# One Change at a Time: A Minibinder for a Glycine Cleavage System H Protein

The target is a putative mitochondrial glycine cleavage system H protein from Eukaryota, and the binder is a small helical protein.

Target sequence: MLARSALRSGFLPSLTSSVKTGFCLKAAAPTLSMKWSAVKYYSTKHFTKEHEWVKVDGDVGTVGITSYAANALGEVVFVELPEPETTVSVGDGIGAVESVKSASDVYSPVSGTVTSINESLGDSPDKVSSSPEEEGWICKIKLSSPDELKSLLNDESYAQFCKEEDASH

Starting binder sequence: QLENFVRITLRRLKKINERKAERFAKLVLKNLKKLGIDADEFFDRFEKMDDGVPEKKKRKFLKLLKRIANQ

The predicted pose of the binder on its target:
Amino acid sequence: MLARSALRSGFLPSLTSSVKTGFCLKAAAPTLSMKWSAVKYYSTKHFTKEHEWVKVDGDVGTVGITSYAANALGEVVFVELPEPETTVSVGDGIGAVESVKSASDVYSPVSGTVTSINESLGDSPDKVSSSPEEEGWICKIKLSSPDELKSLLNDESYAQFCKEEDASH
Amino acid sequence: QLENFVRITLRRLKKINERKAERFAKLVLKNLKKLGIDADEFFDRFEKMDDGVPEKKKRKFLKLLKRIANQ
């Protein structure tokens, strides 16, 4: 015969704080995303009004389309990539992103030379839809004129530009 | 969705050279599955759409698509 129900503790209400404290500590530790904020290579992201981003690490800028543009396009089915070793200037066409809904040309946010392309987009163009600002990068450009970055939008001014663009529609 | 994807495929076909045709055909078939588009409906519309792609190039690519789809 089991007698486990004979255990009665009047201390149970006070122990709930201990359990929550232990859970709280574990939850706090895994949610401390300081590793994300500590990844500061002084790479900064800049934006164009044509909804391109460039993230600069040293003298190389990685280029793609923003989440705003990717959401507006819908599911991407094709990506046109630039040719490696092509020299480009700000505003030059470097590619295109196409969905069944619409298409968008991609313009270079910076001047320089295309040093690499995201070849996986040839087989997996949906990366532009699922991860536009991470895995969905288009190309890398070795900057020839870093001062051009001063004319681009930062996170705050790009967000404001998108709000204004939505309001005018 | 079928109509737009056929049109996009034909527009891209204008730009694709022979060396890249097989890779492009595989991508088209992958997108058909992802979009839930019936391959036979796609093939029929692809063949019939008036789009300015030379008929010889369309037939060659359609043959390639059907060959890969049956592998």

Every structure and every outcome described here is computed, not measured in a laboratory.

## 1. L32V

What does L32V, a change in the binder's second helix, do to the predicted binding strength? Essentially nothing: the variant is modelled as binding about as well as the starting design, which stays the incumbent.

Binder residue L32 has no lasting contact with the target, and neither does V32. The change swaps one greasy side chain for a slightly smaller one away from the interface. The only shift is at binder residue R12, which no longer packs against the target's E98, and that seems to matter little here.

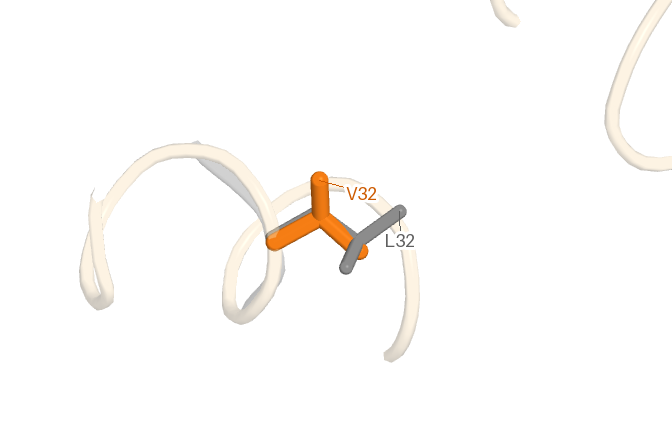
Close-up of L32V, with the old side chain in gray and the new one in orange; no target residue, which would be blue, is close enough to be drawn. Dashes in these pictures mark polar contacts in a single prediction; the text goes by what most predictions agree on, which may be fewer bonds.

## 2. F5M

Does F5M, in the binder's first helix, improve predicted binding, or is it a liability? Neither; the prediction is neutral, and the starting design remains the incumbent.

F5 lies against the target's V77 and F78, which are in a strand, and V100, in a loop. M5 touches the same three residues. Methionine is not aromatic, but it is hydrophobic and fairly large, which is probably enough to keep this greasy contact going.

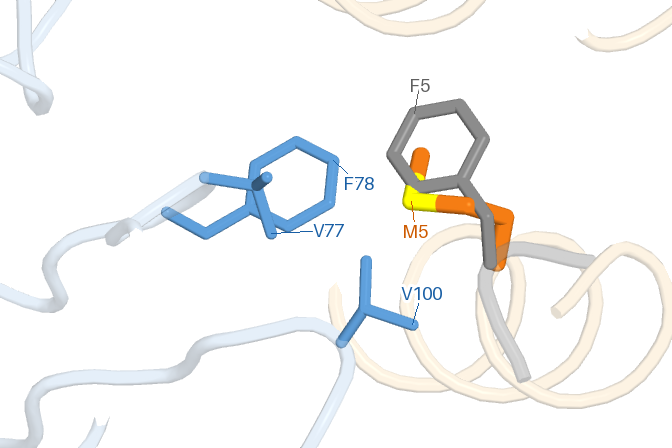
Close-up of F5M beside the target's V77, F78 and V100.

## 3. F24Y/N31V/K34S

Is it true that F24Y/N31V/K34S, all in the binder's second helix, would leave binding to the target unaffected? No, it is predicted to drop, so the starting design is kept.

In the incumbent, F24 rests on the target's F78. N31 packs on V77 and its side chain hydrogen-bonds to that residue's backbone. K34 forms salt bridges with the target's E75 and D126. The variant has no reliably modelled placement, so its new contacts can't be read. One likely factor is that serine lacks the positive charge lysine offers those two acids, but the changes arrive together and none can be singled out.

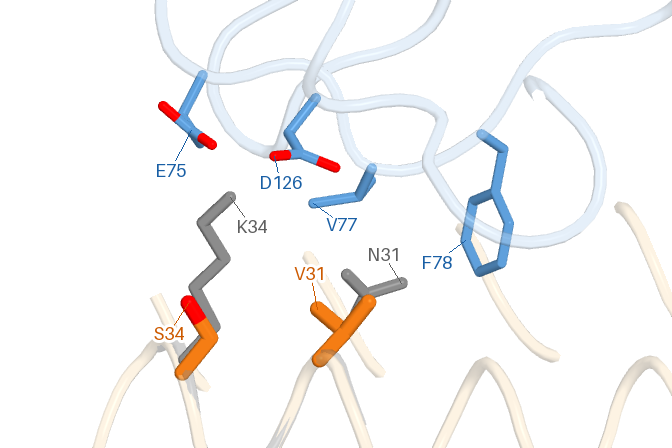
Close-up of N31V and K34S, laid onto the earlier design's pose, near the target's E75, V77, F78 and D126.

## 4. K20V/K30N/L35F

Suppose K20V/K30N/L35F were present, again in the second helix. Would this binder be expected to become a poorer binder of the target? Yes, a poorer one, and the incumbent is unchanged.

K20 has no steady contact with the target. K30's side chain hydrogen-bonds to the backbone of the target's D123, and L35 packs against V100. The model finds no trustworthy position for the variant, so the contacts don't show which change does the harm. K30N does remove a positive charge close to acidic target residues, which may contribute.

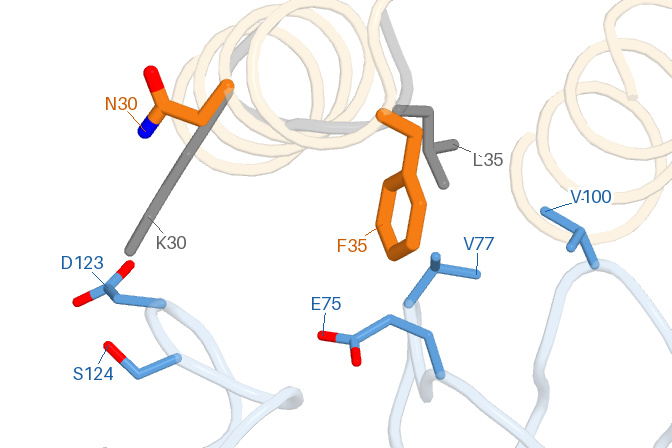
Close-up of L35F and K30N, laid onto the earlier design's pose, with the target's E75, V77, V100, D123 and S124.

## 5. K34R

How would you classify the effect of K34R on predicted interface affinity: enhancing, neutral or detrimental? Enhancing, by a plain margin. The variant becomes the incumbent, and R34 is carried forward.

K34 pairs with the target's E75 and D126. R34 keeps the salt bridge to E75, still packs on D126, and adds a side-chain hydrogen bond to the backbone of V76. Binder residue K30 now takes up a salt bridge with D126. There are losses too: R12 stops packing on E98, and R23 gives up its hydrogen bond to the backbone of E119. Arginine keeps lysine's charge and has more hydrogen-bonding groups, which probably helps it serve several partners at once.

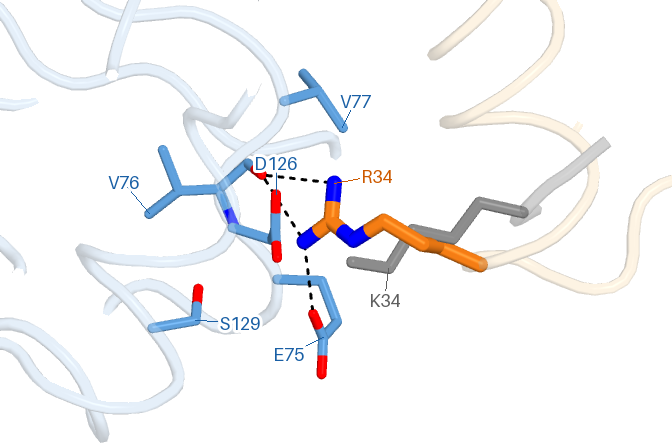
Close-up of K34R with the target's E75, V76, V77, D126 and S129.

## 6. F5W

What is the impact of F5W on the predicted binding strength? It falls by a large margin, and the design carrying R34 stays the incumbent.

This is the position where methionine is predicted to do as well as phenylalanine. F5 packs on the target's V77, F78 and V100, whereas the tryptophan variant gets no dependable placement. Tryptophan is hydrophobic like the other two but considerably bulkier, so a plausible reading is that this spot wants grease of moderate size.

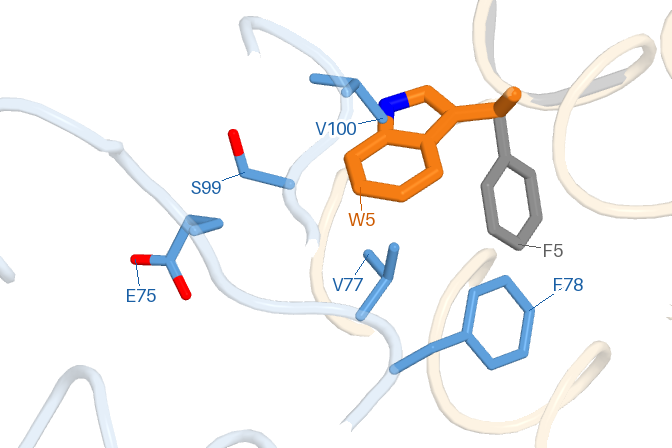
Close-up of F5W, laid onto the earlier design's pose, near the target's E75, V77, F78, S99 and V100.

## 7. N31A

Does N31A improve predicted binding, or is it a liability? It's a liability, and N31 stays in the incumbent.

N31, in the second helix, both packs on the target's V77 and hydrogen-bonds through its side chain to that residue's backbone. A31 still packs there, but alanine has no polar group with which to make the hydrogen bond, and its loss likely accounts for part of the drop. The change is also felt elsewhere: R12 loses its salt bridge with the target's E80, and K30 loses its contacts with S124 and D126.

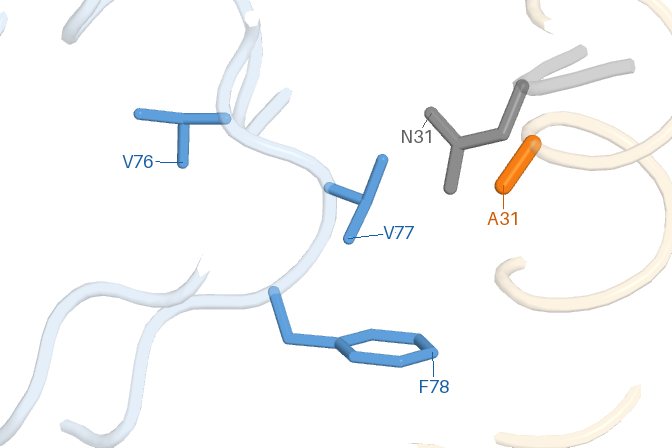
Close-up of N31A with the target's V76, V77 and F78.

## 8. R12W

Is it true that R12W, in the first helix, would leave binding to the target unaffected? No, it is predicted to rise by a large margin. The variant becomes the incumbent, now carrying W12 and R34.

R12 packs on the target's F78 and forms a salt bridge with E80. W12 gives up that charge pairing but spreads over F78, V79, E80 and E98, and also hydrogen-bonds to E98. In the second helix, R23 gains a hydrogen bond to the backbone of E119 and packing on G122, while V28 now packs on F78. N4 loses its hydrogen bond to the backbone of V100. The likely advantage is tryptophan's broad aromatic surface, combined with a polar group that can still satisfy an acid.

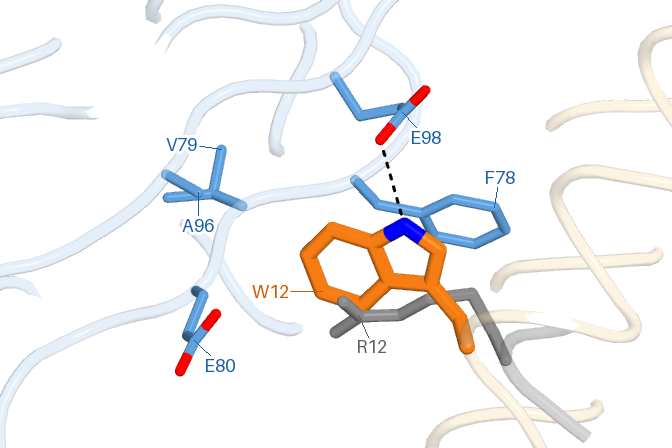
Close-up of R12W with the target's F78, V79, E80, A96 and E98.

## 9. L27V

Suppose L27V were present in the second helix. Would this binder be expected to become a poorer binder of the target? Yes, a poorer one, so L27 stays.

L27 packs on the target's F78 and P125. V27 keeps both and touches D123 as well, while R23 gains a salt bridge with E119. On contacts alone the variant looks no worse, so they don't explain the result. Valine is smaller than leucine and may simply fill the space less well.

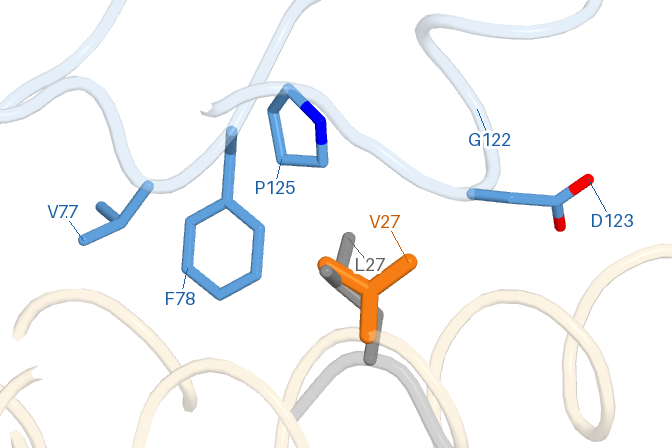
Close-up of L27V with the target's V77, F78, G122, D123 and P125.

## 10. W12F

How would you classify the effect of W12F on predicted interface affinity: enhancing, neutral or detrimental? Detrimental, and by a large margin. The incumbent keeps W12.

F12 still packs on the target's F78, V79 and E80, but it loses both the packing on E98 and the hydrogen bond to it. Phenylalanine is aromatic, yet it is smaller than tryptophan and has no polar group in its side chain, which probably explains why E98 is left without a partner here.

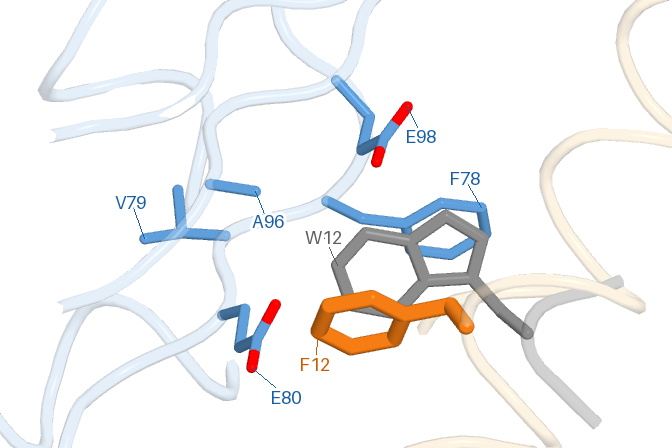
Close-up of W12F with the target's F78, V79, E80, A96 and E98.

## 11. W12K

What does W12K do to the predicted binding strength? It falls by a large margin, and W12 is retained.

K12 makes a salt bridge with the target's E98 and still packs on F78, but contact with V79 and E80 is gone. Nearby, I8 no longer packs on E98 and K15 loses its salt bridge with E80. In the second helix, R23 loses its hydrogen bond to the backbone of E119, although L35 gains packing on V77. Lysine's charge suits the acids, but it seems not to make up for the lost aromatic surface.

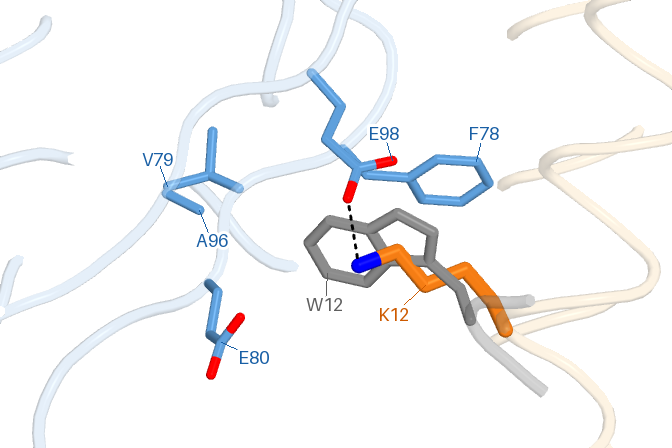
Close-up of W12K with the target's F78, V79, E80, A96 and E98.

## 12. R23Y/K30M/R34K

Does R23Y/K30M/R34K, all in the second helix, improve predicted binding, or is it a liability? It's a liability, and a large one; the incumbent is unchanged.

R23 hydrogen-bonds to the backbone of the target's E119, packs on G122 and pairs with D123. K30 hydrogen-bonds to S124 and to the backbone of D123, and forms a salt bridge with D126. R34 holds E75, V76 and D126. The variant has no reliable modelled placement. Two of the changes erase positive charges facing acids, a likely cause of trouble, while R34K undoes a change that helped in step 5. Their separate shares are unknown.

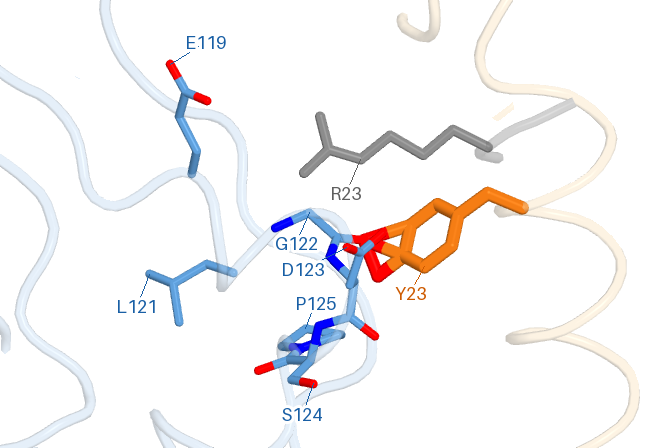
Close-up of R23Y with the target's E119, L121, G122, D123, S124 and P125.

## 13. N4L/R23K/K30D

Is it true that N4L/R23K/K30D would leave binding to the target unaffected? No, it is predicted to drop by a large margin, and none of the changes is kept.

In the first helix, L4 packs on the target's V100, which N4 only grazes. In the second, K23 keeps just a faint contact with D123, and D30 makes no steady contact at all. R34 trades its hydrogen bond to the backbone of V76 for more contact with E75 and D126, and L35 reaches V77. An aspartate at position 30 puts negative charge near the target's own acids, which probably hurts, though the changes are not tested apart.

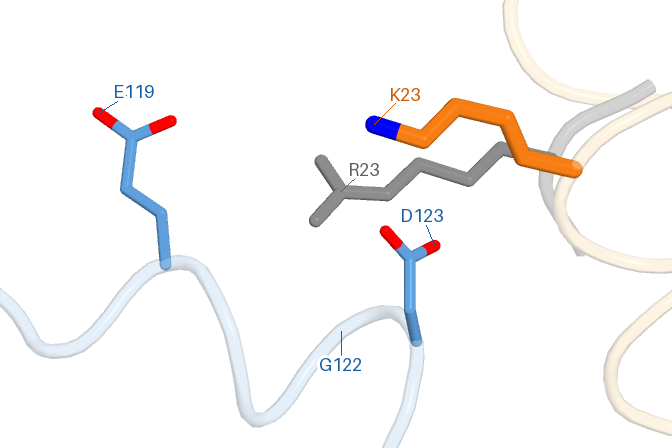
Close-up of R23K with the target's E119, G122 and D123.

## 14. I8V/K15P/K30Q

Suppose I8V/K15P/K30Q were present. Would this binder be expected to become a poorer binder of the target? Yes, a much poorer one, and the incumbent stands.

In the first helix, I8 packs on the target's F78, E98 and V100, and K15 forms a salt bridge with E80. K30, in the second, serves D123, S124 and D126. No trustworthy placement emerges for the variant. Proline generally disrupts the middle of a helix, so K15P is a reasonable suspect, but nothing here separates it from the other two.

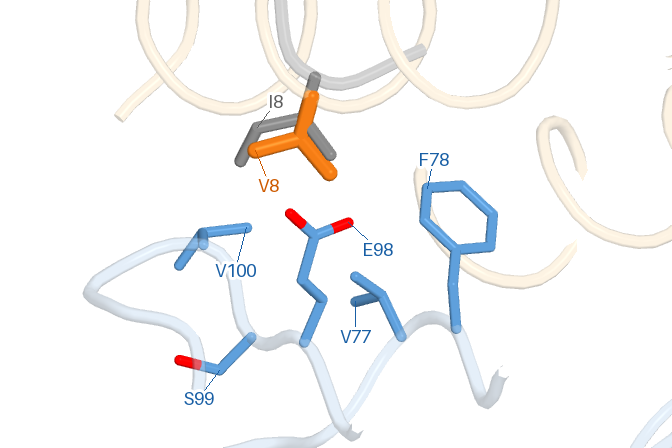
Close-up of I8V with the target's V77, F78, E98, S99 and V100.

## 15. W12Y

How would you classify the effect of W12Y on predicted interface affinity: enhancing, neutral or detrimental? Detrimental, by a large margin, so W12 remains.

Y12 packs on the target's F78, E80 and E98, but loses V79 and the hydrogen bond to E98. Elsewhere, Q1 and N4 gain contacts with V100 and L35 gains V77, while I8 lets go of E98 and V28 lets go of F78. Tyrosine is aromatic and polar, yet smaller than tryptophan, so size may be what it lacks.

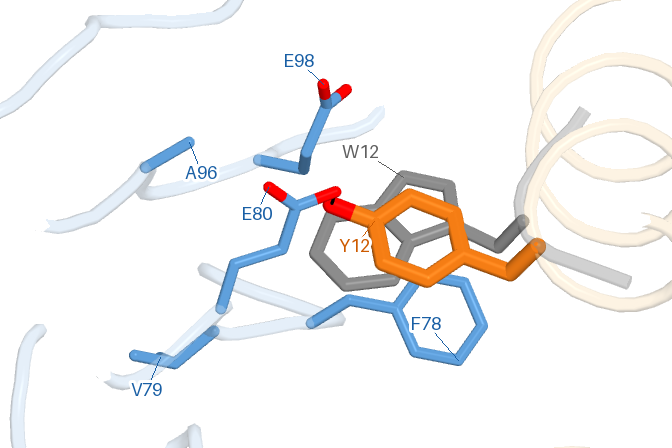
Close-up of W12Y with the target's F78, V79, E80, A96 and E98.

## 16. N4T/V6A/A69L

What is the impact of N4T/V6A/A69L on the predicted binding strength? It increases plainly, and the variant becomes the incumbent with all three changes.

T4, in the first helix, packs on the target's V100, which N4 barely reaches. A6, also in the first helix, and L69, in the fourth, make no steady contact with the target, just like the residues they replace. I8 loses its packing on V100. The contacts show only a modest rearrangement, so they don't fully explain the gain, and it can't be assigned to any one change.

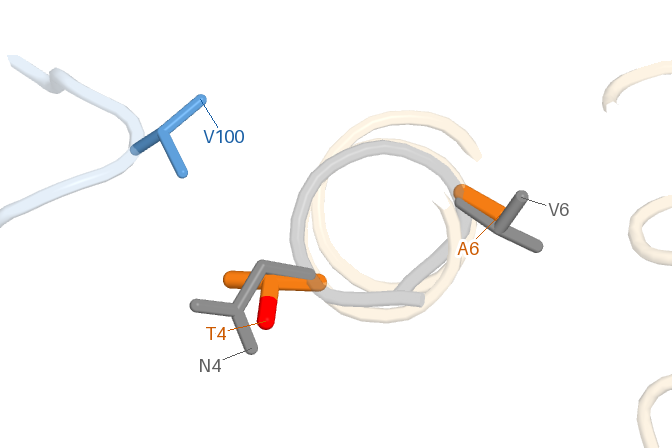
Close-up of N4T and V6A with the target's V100.

## The overall best design

The best design is the incumbent after step 16. It carries N4T, V6A, R12W, K34R and A69L, and it is predicted to bind far better than the starting design.

Final binder sequence: QLETFARITLRWLKKINERKAERFAKLVLKNLKRLGIDADEFFDRFEKMDDGVPEKKKRKFLKLLKRILNQ

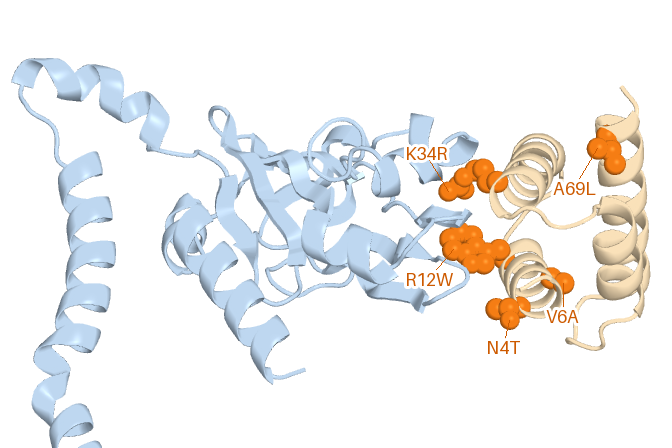
The whole final complex, with the target in pale blue, the binder in pale orange, and the side chains that differ from the start as orange spheres.

## What this target wants from a binder

The predictions favor a two-helix grip on a greasy strand edged by acids. At its center is the target's F78, covered by the binder's F5, I8, W12, F24, L27 and V28. Position 12 has the clearest preference: tryptophan is predicted to be far better than arginine, phenylalanine, lysine or tyrosine, seemingly because it joins broad aromatic cover to a hydrogen bond with E98. Position 5 accepts phenylalanine or methionine but not tryptophan, and position 27 prefers leucine to valine.

Around that core, the predictions favor positive charge facing the target's acids. R11 pairs with E98, K15 with E80, R23 with D123, K30 with D126 and R34 with E75. Arginine beats lysine at position 34 when tested alone. At positions 23 and 30, every replacement tried belongs to a losing group, so keeping R23 and K30 is sensible but not proven necessary. N31 merits keeping for its hydrogen bond to the backbone of V77, since alanine alone is predicted to weaken binding.

Near V100, L35 and T4 supply small to medium packing, though the evidence for threonine comes only from a group of changes. What to avoid, on these predictions, is oversized bulk at position 5, anything smaller than tryptophan at position 12, and, more tentatively, lost or reversed charge opposite the acids or proline within the first helix. Positions away from the target, such as 32, can tolerate a mild swap.